Interviewer: An arginine on a helix of our target, thioredoxin from Pseudomonadota, meets both chains of the starting antibody Fv.

The target sequence is: MTDPRFTPVTEATFAERVLQARQPVLVKFEADWCGPCKVMAPVLGEIAEEYGPELTVATVDIDQNASLPHRYGVRGVPTMLLFKDGQVVGQKVGVTPKADVVAMLEETLRA

The starting design is: VH: QVQLVQSGAEVKKPGSSVKVSCKASGGTFNNYRIHWVRQAPGQGLEWMGEILPIFGTTDYNQRFKGRVTITADESTSTAYMELSSLRSEDTAVYYCARIPLGDDIGLDVIWGQGTLVTVSS VL: DIVMTQTPLSLSVTPGQPASISCRSSQSVLYSNGISFLHWYLQKPGQSPQLLIYEASNRASGVPDRFSGSGSGTDFTLKISRVEAEDVGVYYCMQDFKLPHTFGQGTKLEIK

Folding the sequences together gives this model.
């Protein structure tokens, strides 16, 4: 476990922790070999702190959970998918400025 | 109830292009894959490609080598498949299919009625 | 490309008797979570294909329980416990594990 602000998610826990979550979940697909994923981690950590209980920030290791990127069409890391009520409602591919992630979150939370 | 309604049959000359439409009547394409599959007369099914509208990403069967272009218009819930440089062996029924993202595949897979494209001189 | 091989290519069945169709993939279609991305479709005469079985063994919505799927990895079977007249058509296995997605050649089921 690398960051207590993030919820690690596996193939076995995805339905419970992401699809059935009461609050929106921002899921980061990542891998240990992915340098850009390390650039995004502090950005998402700040977002997790700032949104508190309104948002869960989750992580998926694509090497250990390969069916998840397959099922959602995720082709590269990092990729962030925003889930609300079990549906993908937003996405960001690659290293993304905090402001762009926040804009996506605000659009979803204000809807 | 959602239906995929495809455009009507077409007769085309070799060397021309065809663009087939696929509209989700009573539903959307969000959170779905849209596949295109063709079937030549008396033959099996052949996957041509897909679009994931939420990402705007496409994948194509390499055997078509850039002759196929798949697009989607989320505002009208319509997907399109364009096949260029038509040959007589492209005569087939062209189907679209809407398949859910995630693990709900068995609950909400629907196919269009098919569009016959005949390529003859 | 993953080649999907069906056997038999044609079968003729007395009504009420069982039927069995085999599908073999040239590469494994099994993910680490134990799910095989292998699906079965039926195309009835004059109709679009319809999903019967997804992920090797799960019946799609509305599919009668006389249809069952089994197998994992590379070897898969579709069984019909008691064939009825409405089961006539061509059965296809299909993998969506790797690109390009590929179908088997089809198995035509007829009533004797």
């Amino acid at each position: 476990m690398t960051d207590p602000r993030f919820t690690p998610v596996t193939e076995a826990t995805f339905a419970e922790r992401v699809l059935q979550a009461r609050q929106p979940v921002l899921v980061k697909f990542e891998a240990d070999w992915c340098g850009p994923c390390k650039v995004m981690a502090p950005v998402l950590g700040e977002i997790a702190e700032e949104y508190g209980p309104e948002l869960t920030v989750a992580t998926v290791d694509i090497d250990q959970n390969a069916s998840l990127p397959h099922r959602y069409g995720v082709r590269g890391v990092p990729t962030m998918l925003l889930f609300k009520d079990g549906q993908v409602v937003g996405q960001k591919v690659g290293v993304t400025p905090k402001a762009d992630v926040v804009a996506m979150l605000e659009e979803t939370l204000r809807a | 109830q959602v239906q995929l309604v495809q455009s009507g049959a077409e007769v085309k000359k070799p060397g021309s292009s065809v663009k087939v439409s696929c509209k989700a009547s009573g539903g959307t394409f969000n959170n779905y894959r849209i596949h295109w599959v063709r079937q030549a007369p008396g033959q099996g099914l052949e996957w041509m490609g897909e679009i994931l509208p939420i990402f705007g990403t496409t994948d194509y069967n390499q055997r078509f080598k850039g002759r196929v272009t798949i697009t989607a218009d989320e505002s009208t819930s319509t997907a399109y498949m364009e096949l260029s440089s038509l040959r007589s062996e492209d005569t087939a029924v062209y189907y679209c299919a809407r398949i859910p993202l995630g693990d709900d595949i068995g609950l909400d897979v629907i196919w269009g009625q098919g569009t016959l494209v005949t390529v003859s001189s | 490309d993953i080649v999907m091989t069906q056997t038999p290519l044609s079968l003729s069945v007395t009504p009420g008797q069982p039927a069995s169709i085999s599908c073999r993939s040239s590469q494994s279609v099994l993910y680490s979570n134990g799910i095989s991305f292998l699906h079965w479709y039926l195309q009835k005469p004059g109709q679009s294909p319809q999903l019967l079985i997804y992920e090797a063994s799960n019946r799609a919505s509305g599919v009668p329980d006389r249809f069952s799927g089994s197998g994992s990895g590379t070897d898969f079977t579709l069984k019909i416990s008691r064939v009825e007249a409405e089961d006539v058509g061509v059965y296809y296995c299909m993998q969506d594990f790797k690109l390009p997605h590929t179908f088997g050649q089809g198995t035509k089921l007829e009533i004797k």

How should we read the contacts?

Designer: Each binding verdict rests on computed assessments of predicted structures, not on measurement. HC and LC mark the antibody's heavy and light chains, numbered sequentially rather than by an antibody scheme; residues without a prefix belong to the target. That arginine is Arg71, which forms a salt bridge with LC Glu55 and lies against the third HC loop.

Interviewer: HC Asn31 rests against Gln87 and Val88 and hydrogen-bonds to the Val88 backbone. Is it true that tyrosine in place of HC Asn31 would leave binding unaffected?

Designer: No, predicted binding drops sharply, so asparagine stays. The mutant has no reliably modelled pose, which leaves its contacts unknown. The ring may be too large for a spot where a small amide reaches the target's backbone.

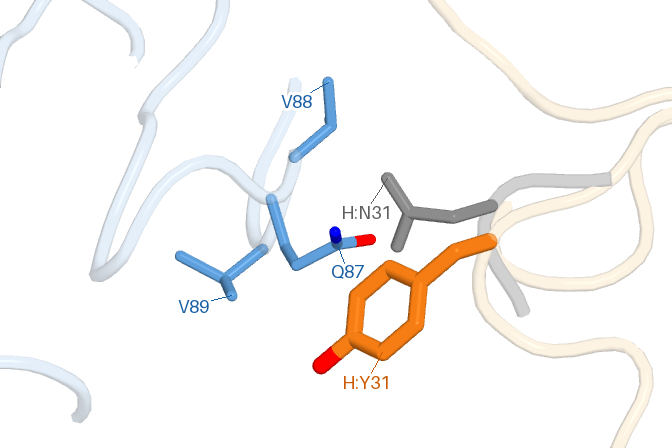
Tyrosine in place of HC Asn31 near Gln87 and Val88, with the old side chain gray, the new one orange and target residues blue. Each close-up shows one of several predicted models, with close polar atoms joined by dashes; the text goes by what most predictions agree on, which may be fewer bonds.

Interviewer: LC Asn33 touches Glu11 and hydrogen-bonds to Ser67. Gain, loss or no change from aspartate in place of LC Asn33?

Designer: A predicted gain, making this the best design so far. Aspartate lies against Asn65, keeps the Ser67 bond and adds bonds to the backbone of Ala66 and Ser67. LC Ile35 and LC Phe37 also reach Ser67. The carboxylate probably caps the start of the helix, where backbone NH groups need acceptors.

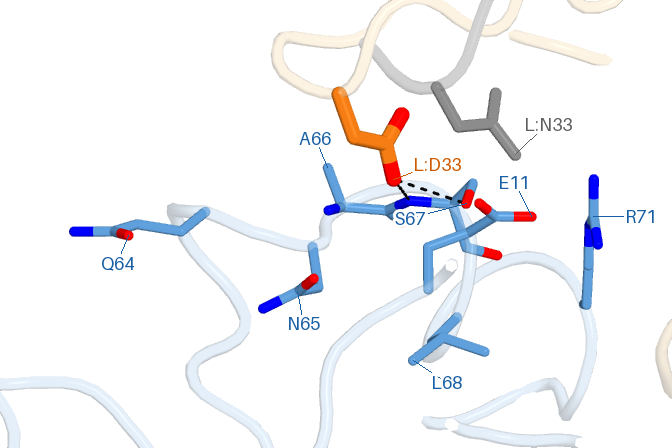
Aspartate in place of LC Asn33, near Asn65, Ala66 and Ser67.

Interviewer: LC Ile35 now leans on Ser67. How would you describe the impact of valine in place of LC Ile35?

Designer: Negligible, by the prediction, and isoleucine stays. Valine leaves Ser67 and only grazes Arg71, suggesting that the lost contact contributes little.

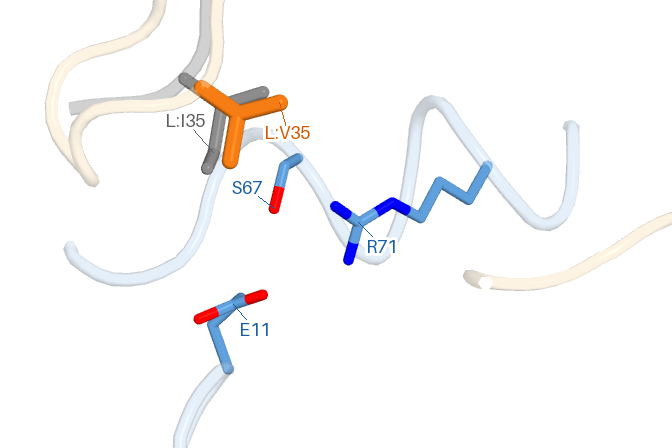
Valine in place of LC Ile35, near Ser67 and Arg71.

Interviewer: LC Asp33 bonds to Ala66 and Ser67. Would tryptophan in place of LC Asp33 leave binding unaffected?

Designer: No, binding is expected to drop, so aspartate remains. Tryptophan touches Glu11 and bonds to the Gln64 backbone, but the helix bonds disappear and LC Ile35 loses Ser67. An indole cannot accept hydrogen bonds as a carboxylate does, which likely explains the loss.

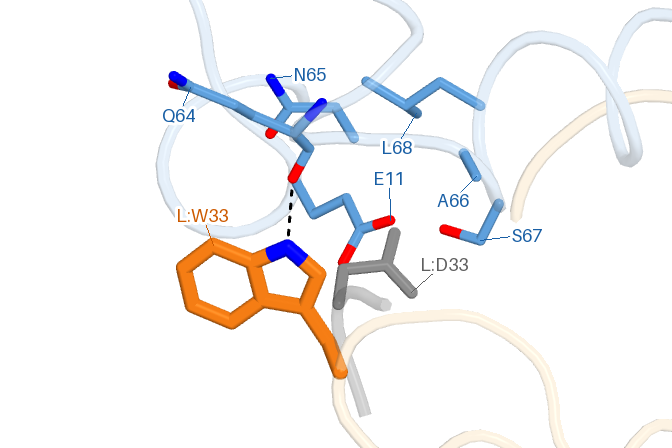
Tryptophan in place of LC Asp33, near Glu11, Gln64 and Ser67.

Interviewer: In the second HC loop, HC Leu52 sits against Gly73. Gain, loss or no change from isoleucine in place of HC Leu52?

Designer: A computed gain, and the mutation is carried forward. Isoleucine only brushes Gly73. HC Phe55 trades Val93 for Val88, and HC Ile54 loses a backbone bond to Gln91. Branching nearer the backbone may reseat the loop, but the contacts don't clearly explain the improvement.

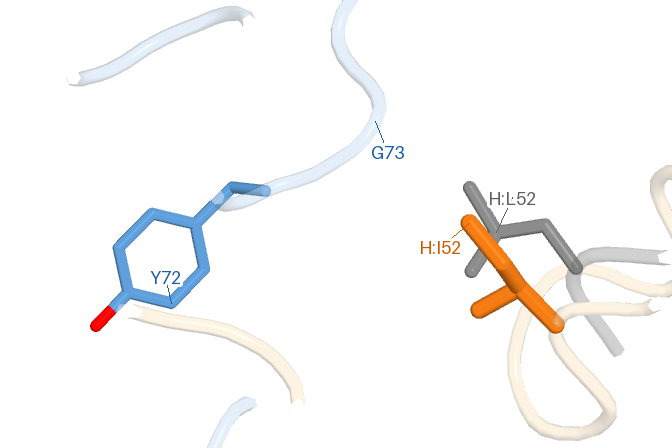
Isoleucine in place of HC Leu52, near Tyr72 and Gly73.

Interviewer: In this updated design, LC Ile35 still contacts Ser67. What impact does valine in place of LC Ile35 have here?

Designer: Most likely negligible for predicted binding, so isoleucine is retained. This time valine meets both Glu11 and Ser67. The position seems indifferent to one carbon more or less.

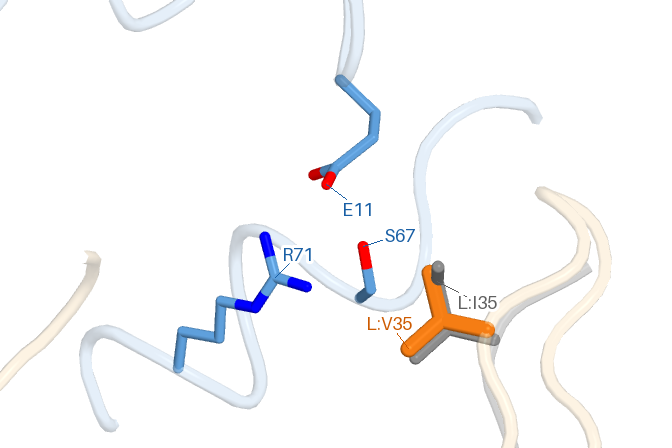
Valine in place of LC Ile35, near Glu11 and Ser67.

Interviewer: HC Gly102, in the third loop, shares a backbone-to-backbone hydrogen bond with Arg71. Is it true that leucine in place of HC Gly102 would leave binding unaffected?

Designer: No, modelled binding falls steeply, and glycine stays. Leucine reaches Leu19, but the Arg71 bond is gone. The loop may need a shape that glycine adopts easily, or it may have to shift to fit a side chain.

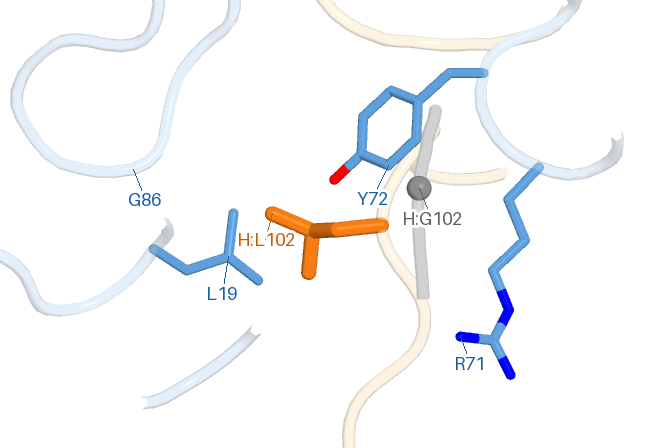
Leucine in place of HC Gly102, near Leu19 and Arg71.

Interviewer: HC Ile54 lies against Val88. Gain, loss or no change from leucine in place of HC Ile54?

Designer: Essentially no change is predicted, and the mutation isn't kept. Leucine also covers Val88, so either isomer appears to supply the nonpolar surface needed.

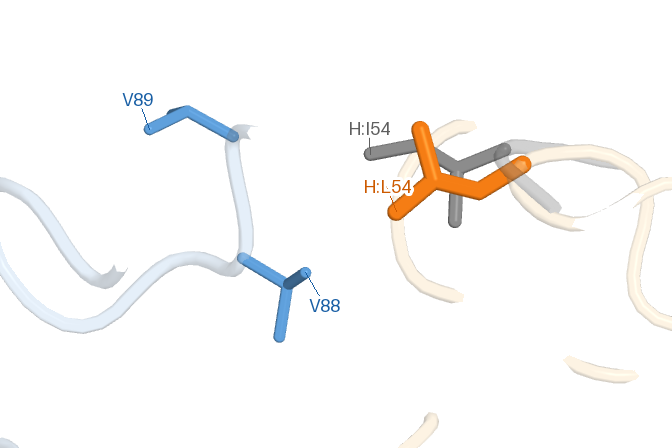
Leucine in place of HC Ile54, near Val88 and Val89.

Interviewer: HC Ile52 makes only glancing contact with Gly73. How would you describe the impact of asparagine in place of HC Ile52?

Designer: Negative, the prediction suggests, so isoleucine remains. Asparagine bonds to the Tyr72 backbone, HC Ile54 reaches Gln91, and HC Phe55 leaves Val88 for Gly73 and Val74. Backbone bonds from HC Thr58 to Arg75 and HC Gly102 to Arg71 vanish. A nonpolar residue here probably helps position its neighbours.

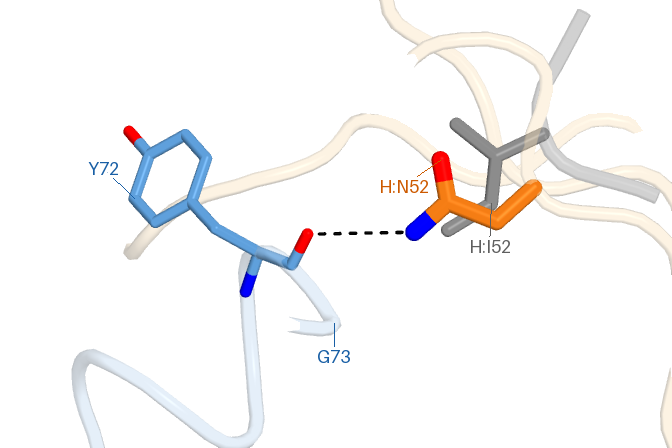
Asparagine in place of HC Ile52, near Tyr72 and Gly73.

Interviewer: LC Phe37 spans Ser67, His70 and Arg71. Would histidine in place of LC Phe37 leave binding unaffected?

Designer: Yes, essentially unaffected as modelled, and phenylalanine stays. Histidine still touches Ser67 and His70, adding a hydrogen bond to Ser67. However, LC Tyr31 loses its His70 bond, LC Ile35 leaves Ser67, and HC Asp103 approaches the similarly charged Glu11. These effects may cancel.

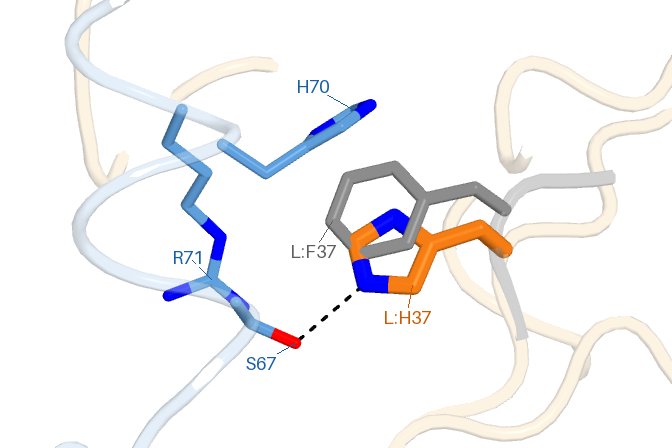
Histidine in place of LC Phe37, near Ser67, His70 and Arg71.

Interviewer: HC Asp103 rests on Arg71. Gain, loss or no change from proline in place of HC Asp103?

Designer: A predicted gain, and this becomes the best design so far. Proline fits against Leu19 and Arg71, and its backbone bonds to Arg71. Its rigid, nonpolar ring plausibly steadies the loop and suits Leu19. That apparently outweighs the costs: HC Gly102 loses its Arg71 bond, LC Ser32 loses one to the Asp63 backbone, and LC Asp33 nears the negative Glu11.

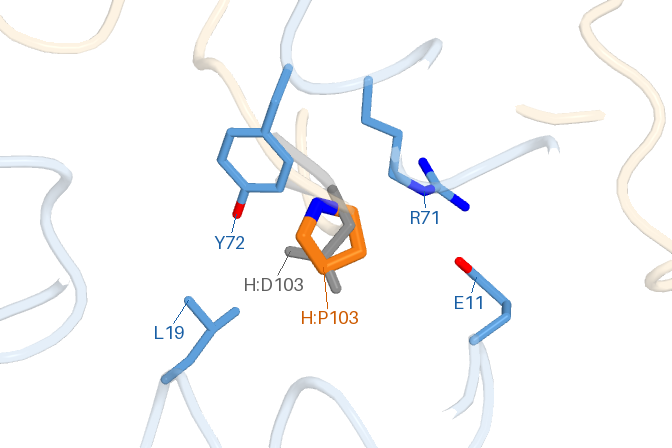
Proline in place of HC Asp103, near Leu19 and Arg71.

Interviewer: LC Asp33 now touches Glu11 and Asn65 while bonding to Ala66 and Ser67. How would you describe the impact of histidine in place of LC Asp33?

Designer: Negative for expected binding, so aspartate is retained. Histidine turns to Gln64, bonding to its backbone. HC Gly102 regains its Arg71 bond and HC Pro103 reaches Tyr72, but LC Tyr31 loses its His70 bond and LC Ile35 leaves Glu11. Capping the helix seems to matter more than relieving charge repulsion.

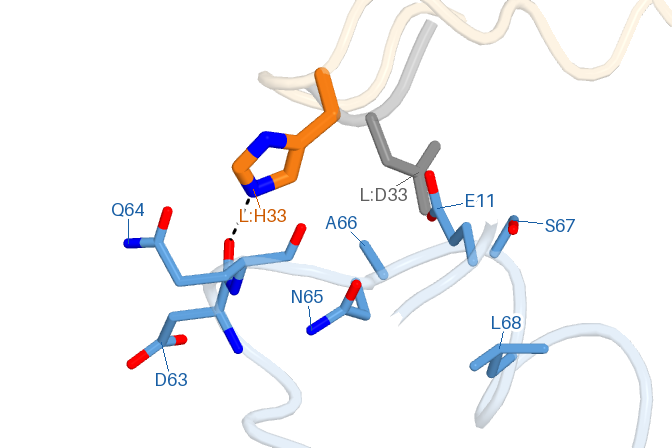
Histidine in place of LC Asp33, near Glu11, Gln64 and Ser67.

Interviewer: HC Asp59 forms a salt bridge with Arg75. Is it true that glutamine in place of HC Asp59 would leave binding unaffected?

Designer: Yes, computed binding is about the same, and aspartate stays. Glutamine scarcely reaches Arg75. The bridge may be worth little, as often happens when water competes for both charges.

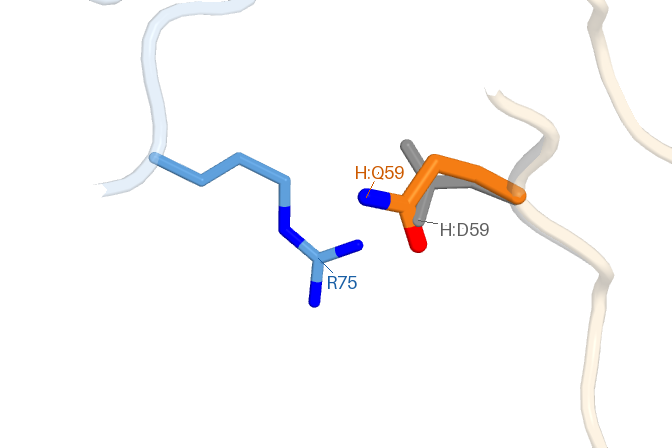
Glutamine in place of HC Asp59, near Arg75.

Interviewer: HC Asn30, in the first loop, just skims Gln87 and Val88. Gain, loss or no change from serine in place of HC Asn30?

Designer: No real change is predicted, so asparagine remains. Serine only grazes Gln87. Both small polar residues seem to sit harmlessly at the rim.

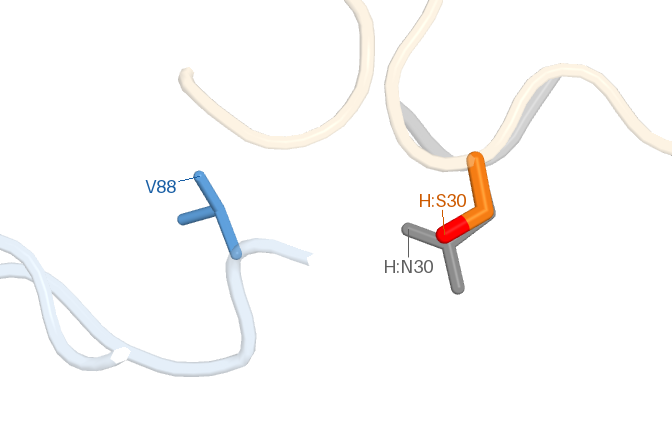
Serine in place of HC Asn30, near Val88.

Interviewer: HC Leu101 presses against Tyr72. How would you describe the impact of arginine in place of HC Leu101?

Designer: Strongly negative in the prediction, and leucine stays. Arginine keeps contact with Tyr72 and bonds to its backbone, but HC Ile54 loses Val88 and HC Thr57 loses Arg75. A long, charged side chain probably fits poorly in this largely nonpolar patch and displaces the neighbouring loop.

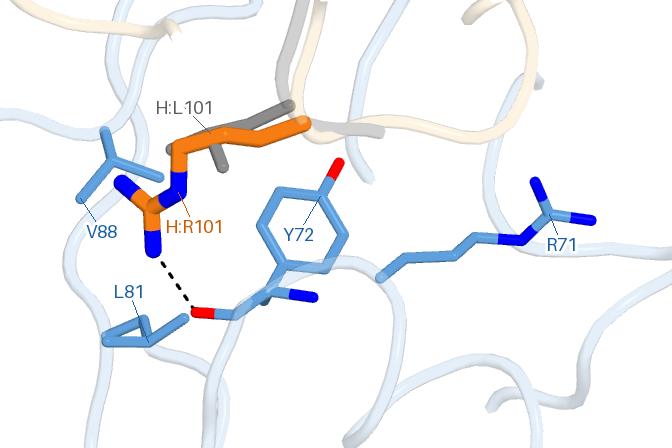
Arginine in place of HC Leu101, near Tyr72, Leu81 and Val88.

Interviewer: With leucine still against Tyr72, would tyrosine in place of HC Leu101 leave binding unaffected?

Designer: No, predicted binding falls far below the best design so far, which stands. Tyrosine touches Tyr72 and Val88, and LC Ser32 regains its Asp63 bond. Yet HC Ile54 and HC Thr57 lose the same contacts as with arginine, and HC Phe55 leaves Leu81. Excess size is the likely common cause.

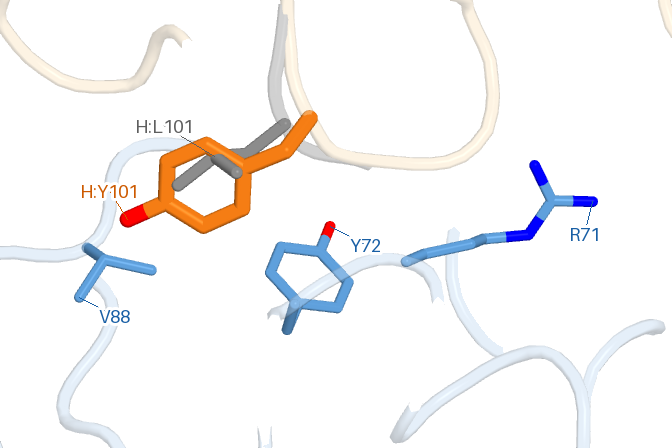
Tyrosine in place of HC Leu101, near Tyr72 and Val88.

Interviewer: HC Asn30 remains in faint contact with Gln87 and Val88. Gain, loss or no change from phenylalanine in place of HC Asn30?

Designer: A modelled loss, so the mutation is dropped. The ring settles on Val89 and HC Ile54 gains contact with Gln91, including a backbone bond. Meanwhile HC Phe55 swaps Val88 for Gly73, HC Asn31 slips off Gln87, and LC Asp33 leaves Asn65. Accommodating the ring may shift the whole antibody.

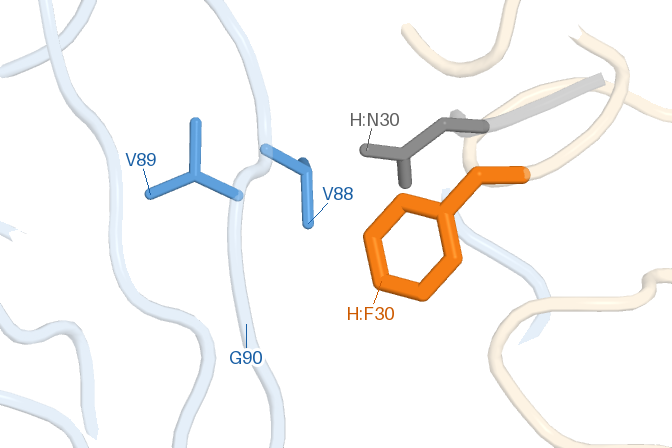
Phenylalanine in place of HC Asn30, near Val88 and Val89, with the old binder laid onto the new pose.

Interviewer: Which design comes out best overall?

Designer: The one with aspartate in place of LC Asn33, isoleucine in place of HC Leu52 and proline in place of HC Asp103. Its predicted binding is far better than the starting design's, and its interface is modelled with confidence.

Its sequence is: VH: QVQLVQSGAEVKKPGSSVKVSCKASGGTFNNYRIHWVRQAPGQGLEWMGEIIPIFGTTDYNQRFKGRVTITADESTSTAYMELSSLRSEDTAVYYCARIPLGPDIGLDVIWGQGTLVTVSS VL: DIVMTQTPLSLSVTPGQPASISCRSSQSVLYSDGISFLHWYLQKPGQSPQLLIYEASNRASGVPDRFSGSGSGTDFTLKISRVEAEDVGVYYCMQDFKLPHTFGQGTKLEIK

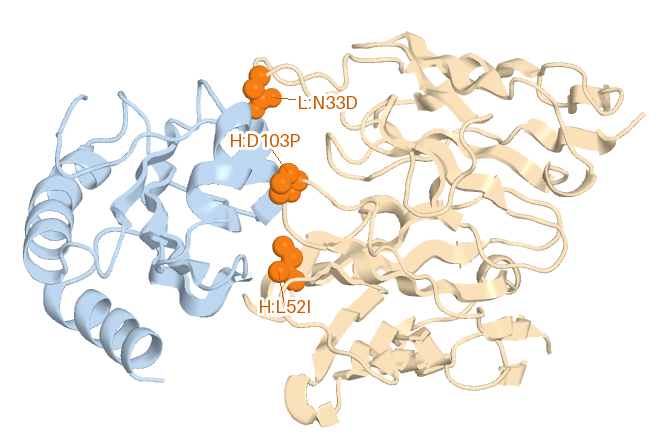
The whole final complex, with the target pale blue, the binder pale orange and side chains that differ from the start as orange spheres.

Interviewer: So what does this target want from a binder?

Designer: The predictions favor a grip along the helix from Ala66 to Tyr72: a short acceptor, LC Asp33, at its start, and compact nonpolar HC Leu101 and HC Pro103 at its end, with glycine between those two. LC Tyr31, LC Phe37, LC Glu55, LC Asp96 and HC Arg33 surround His70 and Arg71, though among them only LC Phe37 is varied.

Beside the helix, they favor the small amide of HC Asn31 at the Val88 backbone, and nonpolar cover for Val88 and Leu81 from HC Ile54 and HC Phe55, probably positioned by HC Ile52. Modest substitutions look tolerable at HC positions 30, 54 and 59 and LC positions 35 and 37.

They disfavor bulkier residues at HC positions 30, 31, 101 and 102, polar asparagine at HC position 52, and aromatic rings at LC position 33. A new contact is a poor trade here when it unsettles the fit around it.